Substitutions in a nanobody directed at a metal-sulfur cluster assembly factor

The starting design was a 121-residue nanobody whose three binding loops, CDR1, CDR2 and CDR3, lay against a mostly helical face of a metal-sulfur cluster assembly factor from Bacteroidota. All structures and binding changes described here were computed, and none was checked by experiment. Residues are numbered sequentially along each chain, not by an antibody scheme.

Target sequence: MNIKTNSNEKCNYALQDLYHVDDPEIGLNIVDLGLLYEMYFDEVDNKLMCIMTLTTQFCPMGDAITTDTRASLAKSFPDWEVTVNLTFDPAWNFSMISPEGRTFLGR

Starting nanobody: QVQLVESGGGLVQPGGSLRLSCAASGIDIRYGRVGWYRQAPGKQRELVARSVPFQPTTYADSVKGRFTISRDNDKSTVYLQMNSLKPEDTAVYYCNIEGTLIGSRPRIDSWGQGTQVTVSS

Predicted complex (target, then binder):
């Protein structure tokens, strides 16, 4: 799935560090898992909004994953206000895993 | 895999100019955090210039207005333009790139072997 964004360049830069934010129960990073739905960059106010999901809404690691995502984005864009919002619409499914993620998982 | 090769150093008179190049292979430098560092004999390595995407470029106070870091993504090369050189600029200059290696995705922090710059009358 492509991440919906108003800046491909800023989004691609942010992804470099986000590849190191893992879902600790699966052992795969959130980018390859397809958990990132949207990134919006407001350059006037230096605000970044990230919309993401989890593999299930009952994931016990959900707070840790979103906290790590926000920390990674704050490192990529220091002095920006970073907001990470969860959604489960659309619900995540296995087709959202990248080809590289499927290889890592043995698929 | 990632290789950094510096060039462009040499002997120059005070007030002269040099352009250092750092040819990078195995990495997309567009999204890398790139920098030039230098080390004079008997001193610790110090930051000269650092370019981080979407952020203002950082320069050491001693080189501001005289040195300019830049990059050419098509040639996978990082540059340091050094003008108004002084004897105090004499050092080995090192290129550094931090980032994530595409394909296998490990974090990298790569350094070149350095190029000597000597400013002497």
């Amino acid at each position: 799935m492509n991440i919906k964004t108003n800046s491909n360049e800023k989004c691609n830069y942010a992804l470099q560090d986000l590849y190191h934010v893992d879902d600790p129960e699966i052992g795969l990073n959130i980018v390859d898992l397809g958990l990132l739905y949207e990134m919006y960059f407001d350059e006037v106010d230096n605000k970044l909004m990230c919309i993401m999901t989890l593999t299930t809404q009952f994931c016990p690691m959900g707070d840790a994953i979103t906290t790590d995502t926000r920390a990674s984005l704050a490192k990529s864009f220091p002095d920006w206000e970073v907001t990470v919002n969860l959604t489960f619409d659309p619900a995540w499914n296995f087709s959202m895993i990248s080809p590289e993620g499927r290889t890592f998982l043995g698929r | 895999q990632v290789q950094l090769v510096e060039s462009g150093g040499g002997l120059v008179q005070p007030g002269g100019s040099l352009r250092l190049s750092c040819a990078a292979s195995g990495i997309d430098i567009r999204y890398g955090r790139v920098g030039w560092y230098r080390q004079a004999p008997g001193k610790q390595r110090e930051l000269v210039a650092r370019s981080v995407p979407f952020q203002p470029t950082t320069y050491a106070d001693s080189v501001k207005g005289r040195f300019t870091i830049s990059r050419d993504n098509d040639k996978s090369t990082v540059y340091l333009q050094m003008n108004s050189l002084k004897p105090e600029d004499t050092a080995v200059y090192y290129c550094n790139i931090e980032g994530t290696l595409i394909g296998s995705r490990p974090r990298i922090d790569s350094w070149g072997q350095g190029t000597q710059v000597t400013v002497s009358s």

In CDR1, Tyr31 rested on the target's Glu9, Asn12 and Tyr13 and made a backbone hydrogen bond to Gln16. The nanobody's Arg33 hydrogen-bonded to Tyr13 and formed a salt bridge with Asp17. In CDR2, Pro53 touched the target's Tyr13, Phe54 covered Glu9, Lys10, Tyr13 and Phe77, and Gln55 met Pro78. In CDR3, Thr100 lay against the target's Gln16 and Arg107 against His20, while Arg105 touched Tyr19 and paired with Asp32 and Glu100. Each round altered the incumbent, the best design up to that point.

In round 1, the affinity of F54M+T100I+R107Y was estimated to be far lower than that of the starting design. The variant could not be placed reliably on the target, so its contacts were unknown. Losing the nanobody's Phe54 ring beside the target's Tyr13 and Phe77 may have mattered, but so may the changes facing Gln16 and His20.

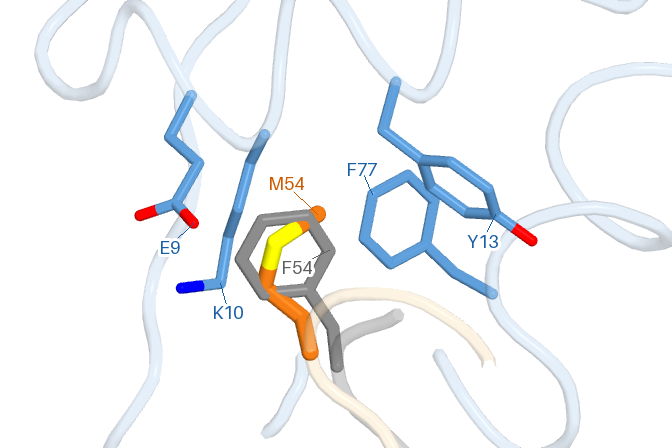
F54M near the target's Glu9, Lys10, Tyr13 and Phe77, with the old side chain gray, the new one orange and target residues blue. In every panel, a dashed line is a polar contact in that particular model; the text goes by what most predictions agree on, which may be fewer bonds.

For R33S+P53A+R107L in round 2, the prediction was greatly weakened binding, again without a dependable pose. The nanobody gave up two positive charges, and serine cannot reproduce the salt bridge from Arg33 to the target's Asp17. Alanine also offers Tyr13 less surface than proline.

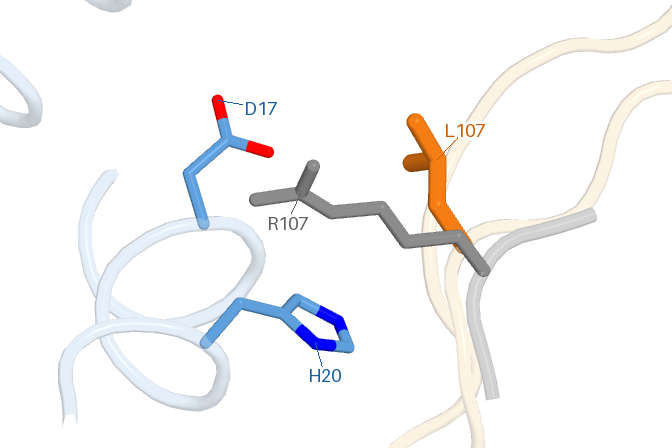
R107L laid onto the earlier pose, with the target's Asp17 and His20.

With R33K+P53I+F54W, in round 3, the nanobody was expected to fall far short of the incumbent. No trustworthy pose emerged. Lysine keeps arginine's charge but lacks its flat, hydrogen-bonding head, and the other two side chains grew. All three positions had touched the target's Tyr13, so the fit around that ring may have been disturbed. The starting design remained the incumbent.

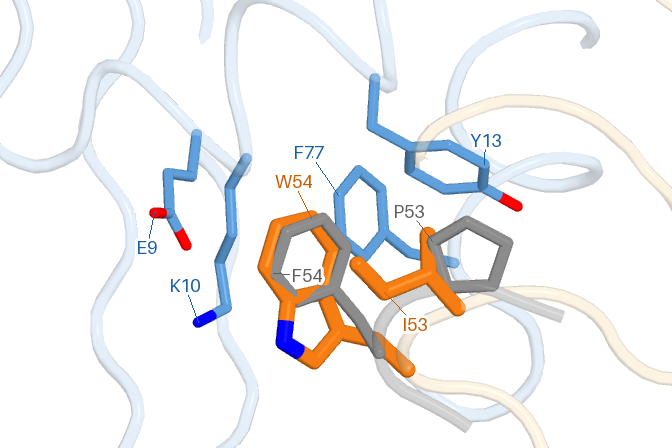
F54W and P53I with the target's Glu9, Lys10, Tyr13 and Phe77.

Round 4 tested I29L+R30K, whose affinity was estimated to be higher than the incumbent's. Neither CDR1 position held a steady contact before or after, so the effect was presumably indirect. The pose shifted, bringing the nanobody's Val52 against the target's Pro78, and its Arg33 and Arg50 near the like-charged Lys75. CDR3 now lay along the target's Asp17, His20 and Asp22. This variant became the incumbent.

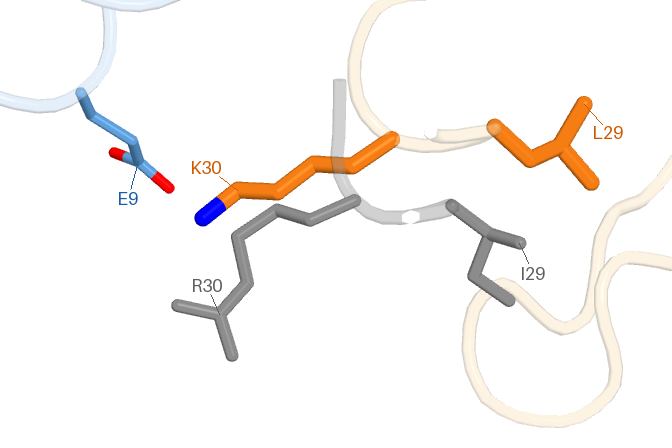
R30K and I29L with the target's Glu9.

The computed verdict on T100Y+R105N in round 5 was much weaker binding. The nanobody's Arg105 had been hydrogen-bonding to the target's His20 and the Tyr19 backbone and forming a salt bridge with Asp22. Short, neutral asparagine only grazed His20. Tyr100 kept threonine's contact with Asp17 and added His20, which apparently did not compensate.

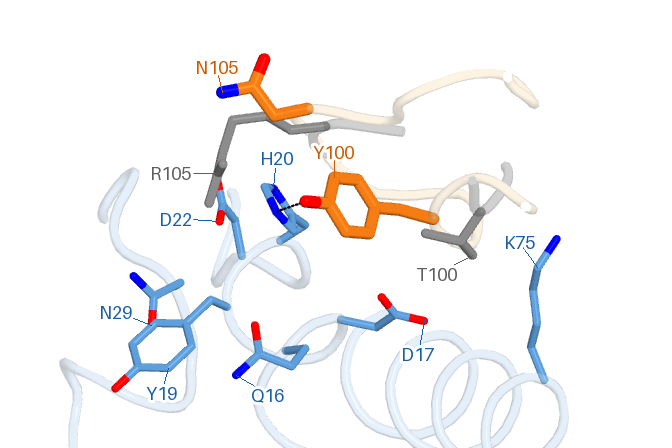
R105N and T100Y with target residues including Asp17, Tyr19, His20 and Asp22.

In round 6, a nanobody carrying G103V was predicted to underperform the incumbent badly. Gly103 in CDR3 had only brushed the target's His20, Val21 and Asp68. Valine held no steady contact, and the pose moved, separating the nanobody's Val52 from Pro78. Glycine may have allowed a backbone bend or close approach that a branched residue could not.

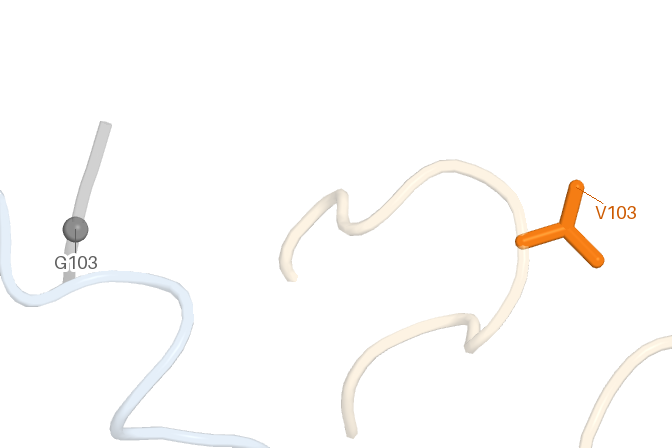
G103V with the old nanobody laid onto the new pose and no target residue near enough to draw.

The affinity of Y31I, in round 7, was estimated to be far below the incumbent's. The nanobody's Tyr31 had spanned the target's Asn12, Tyr13 and Gln16, and with isoleucine no reliable pose was found. This suggested that hydrophobicity alone could not replace a broad ring lying across the helix.

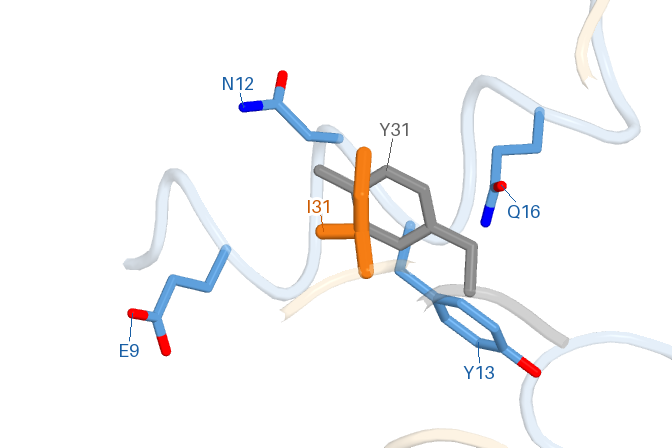
Y31I with the target's Glu9, Asn12, Tyr13 and Gln16.

For Y31D+P53Q+R105K in round 8, modelled binding was sharply weakened. The pose shifted, and the nanobody's Asp31 and Gln53 made only glancing contact with the target's Tyr13, which their predecessors had rested against. Lys105 touched Tyr19 but had neither arginine's hydrogen bonds nor its salt bridge to Asp22. Any of these losses could have contributed.

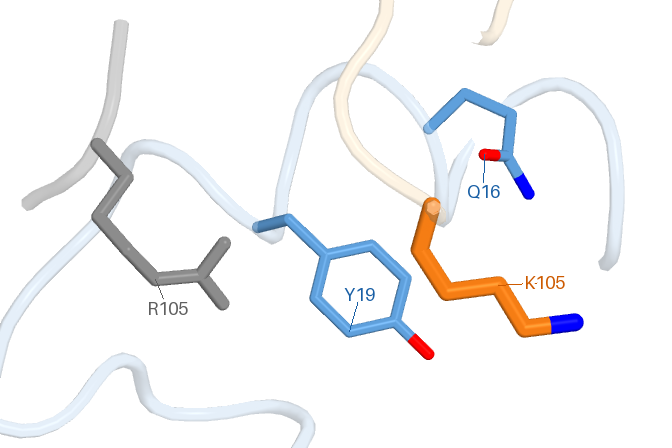
R105K with the target's Gln16 and Tyr19, the old nanobody laid onto the new pose.

With T100E+R107N, in round 9, the nanobody was expected to trail the incumbent by a wide margin. Its Arg107 had formed a salt bridge with the target's Asp17 and a hydrogen bond to His20, whereas asparagine held no steady contact. The new glutamate at position 100 sat close to Asp17, so an attraction was probably exchanged for a repulsion.

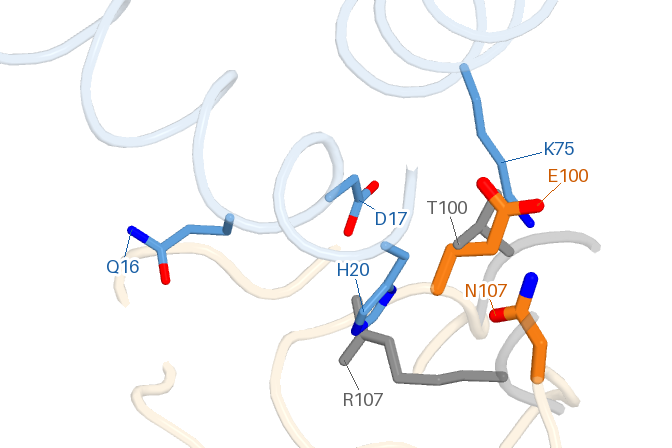
T100E and R107N with the target's Gln16, Asp17, His20 and Lys75.

Round 10 brought G103Y+R105Q, with an estimated affinity far lower than the incumbent's and no credible pose. It put a bulky ring in place of the CDR3 glycine and removed the charge that paired with the target's Asp22. Either could have been enough.

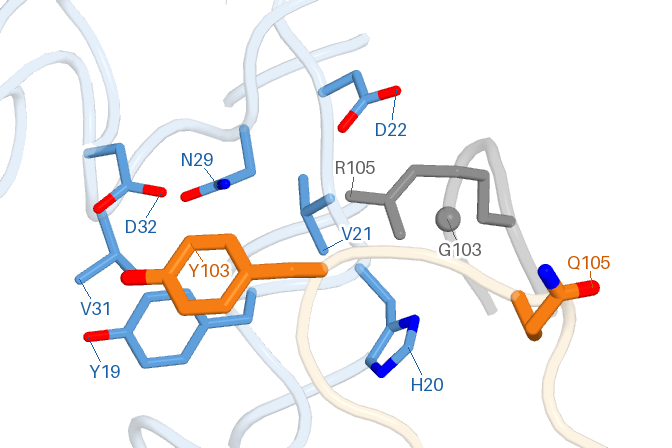
R105Q and G103Y laid onto the earlier pose, with target residues including Tyr19, His20, Val21 and Asp22.

The prediction for I102L+G103L in round 11 was a large loss of binding. The nanobody's Ile102 had nestled against the target's Asp68, Ala71 and Ser72, but Leu102 lay on Gln16 instead. Leu103 found no steady partner, and the nanobody's Ser104 lost its hydrogen bond to the Asp22 backbone. The loop appeared displaced, as might follow from losing its glycine.

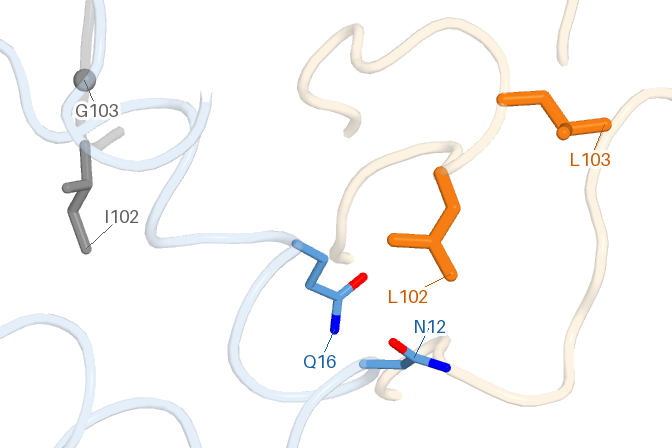
I102L and G103L with the target's Asn12 and Gln16, the old nanobody laid onto the new pose.

In round 12, V52R+T100K was expected to leave the nanobody far behind the incumbent. Its Val52 had touched the target's Pro78 and its Thr100 had touched Asp17. The pose shifted, and neither long, basic replacement kept a steady contact. Offering a lysine near an acidic residue did not guarantee a salt bridge.

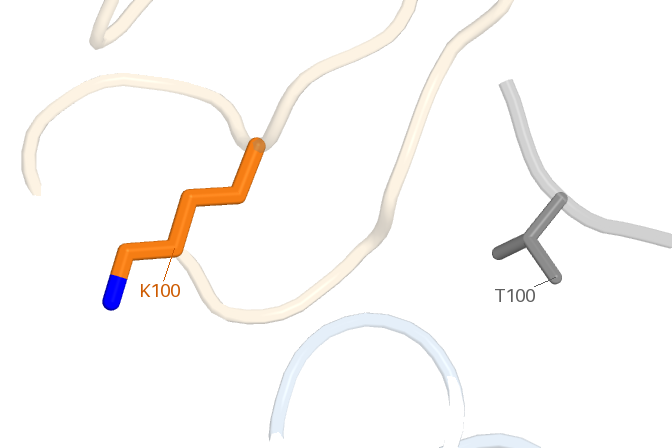
T100K with the old nanobody laid onto the new pose and no target residue within drawing range.

The affinity of Y31V, in round 13, was estimated to be much lower than the incumbent's. Valine still touched the target's Tyr13 and Gln16 but lost Asn12, and in distant CDR3 the nanobody's Ser104 came away from Asp22. Together with the isoleucine result, this suggested that tyrosine's reach helped steady the whole interface.

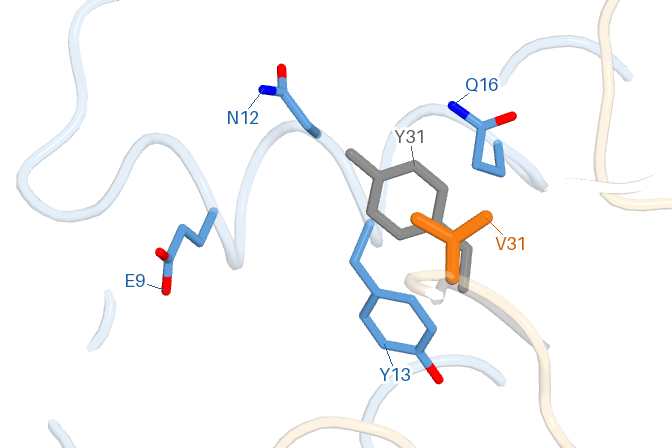
Y31V with the target's Glu9, Asn12, Tyr13 and Gln16.

For V52I+F54L+S104I in round 14, predicted binding was essentially unchanged. The nanobody's Leu54 kept the target's Glu9 and Lys10 but lost Tyr13 and Phe77, while Ile52 reached Tyr13 as well as Pro78. Ile104 gave up serine's hydrogen bonds to His20 and Asp22, but Gln55 gained one to the target's Ser76 backbone. Gains and losses may have cancelled, and I29L+R30K remained the incumbent.

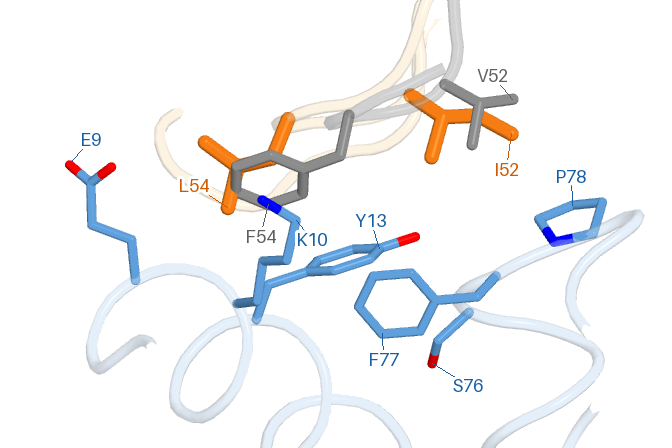
F54L and V52I with target residues including Glu9, Lys10, Tyr13, Phe77 and Pro78.

With T58K, in round 15, the nanobody was predicted to outbind the incumbent. Thr58 in CDR2 had made no steady contact, whereas the longer, positive lysine formed a salt bridge with Asp79 in a target loop. That new pair was the likeliest explanation, although the nanobody's Arg105 also engaged Tyr19 and Asp32, and its Arg50 no longer sat near Lys75. T58K joined the incumbent.

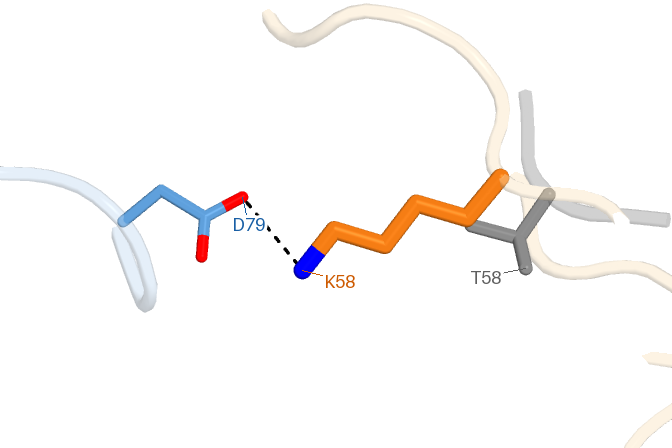
T58K with the target's Asp79.

Round 16 tested V34L+V52I+P106E, whose affinity was estimated to exceed the incumbent's. The nanobody's Val52 by then only skimmed the target's Tyr13, Ser76 and Pro78, and the slightly larger isoleucine settled against Pro78. Position 34 still made no steady contact, and position 106 still only brushed His20. Snugger nonpolar contact was a plausible cause, but no substitution was tested alone. All three were carried forward.

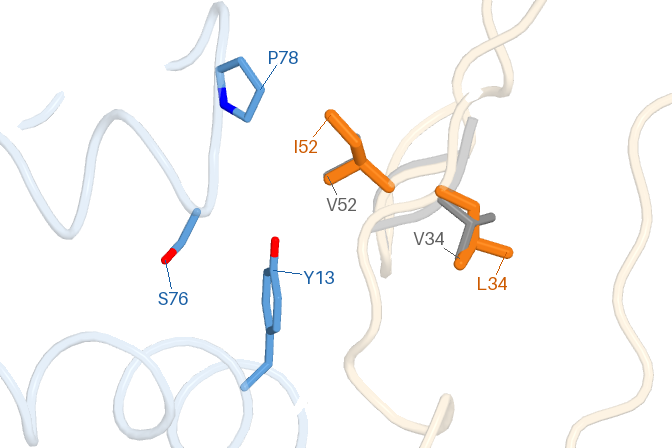
V52I and V34L with the target's Tyr13, Ser76 and Pro78.

The computed result for R33L+F54W+R105K in round 17 was severely weakened binding. The nanobody's Trp54 touched the same target residues as phenylalanine had. Leu33, however, merely lay against Tyr13, without the hydrogen bond or the Asp17 salt bridge. Lys105 kept Tyr19 and His20 but lost Asp32 and Glu100. The contacts pointed more to the missing arginines than to the larger ring.

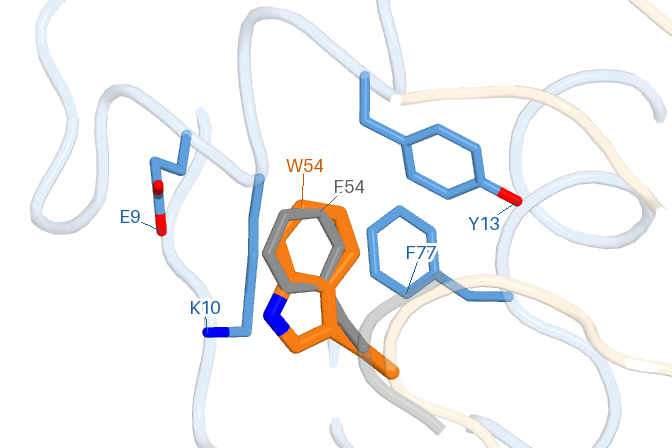
F54W with the target's Glu9, Lys10, Tyr13 and Phe77.

In round 18, a nanobody with Q55L+R107Y+I108V was expected to track the incumbent closely. Its Leu55 traded a hydrogen bond to the target's Ser76 backbone for contact with Trp80, keeping Phe77. Tyr107 lost the Asp17 salt bridge but stayed on His20 and hydrogen-bonded to Lys75, while the nanobody's Thr100 picked up hydrogen bonds to Asp17. Position 108 remained without a steady contact. The exchanges appeared to balance, and the incumbent stayed.

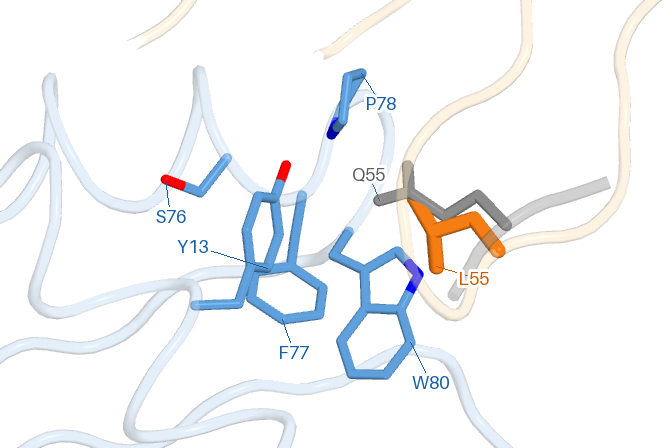
Q55L with the target's Tyr13, Ser76, Phe77, Pro78 and Trp80.

The best design overall came from round 16 and carried I29L+R30K+V34L+V52I+T58K+P106E. It was predicted to bind far better than the start, with a confidently modelled interface.

Final nanobody: QVQLVESGGGLVQPGGSLRLSCAASGIDLKYGRLGWYRQAPGKQRELVARSIPFQPTKYADSVKGRFTISRDNDKSTVYLQMNSLKPEDTAVYYCNIEGTLIGSRERIDSWGQGTQVTVSS

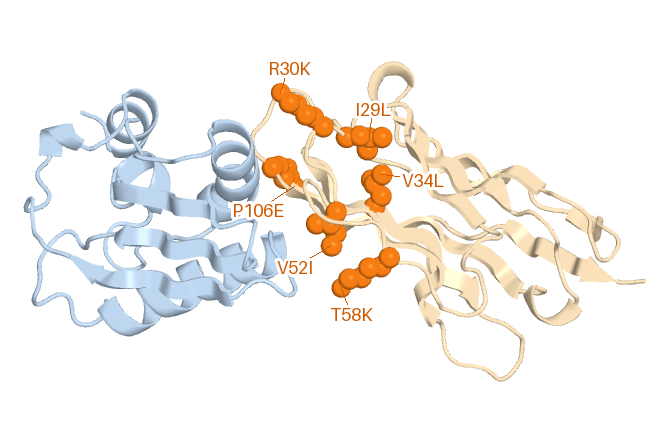
The final complex, with the target pale blue, the nanobody pale orange and side chains that differ from the start as orange spheres.

Against this target, the predictions favored covering the helix around Tyr13 with rings: the nanobody's Tyr31, Pro53 and Phe54. Tyr31 had the firmest support, since isoleucine and valine each caused a large predicted loss alone, whereas leucine at 54 was tolerated in one combination. The target's acidic residues favored basic partners, with Arg33 and Arg107 facing Asp17, Arg105 facing Asp32, and Lys58 facing Asp79. Every variant replacing Arg33 or Arg105 fared poorly, even with lysine, though each carried other substitutions too. Position 107 accepted tyrosine in one of two combinations.

Beside the target's Phe77 and Pro78, the predictions favored a medium-sized nonpolar residue at nanobody position 52 and allowed glutamine or leucine at 55. They argued against replacing Gly103 with a bulkier residue and, less directly, against large or charged residues at position 100. The predicted gains came from positions that initially had no steady contact, with the central contact residues left intact.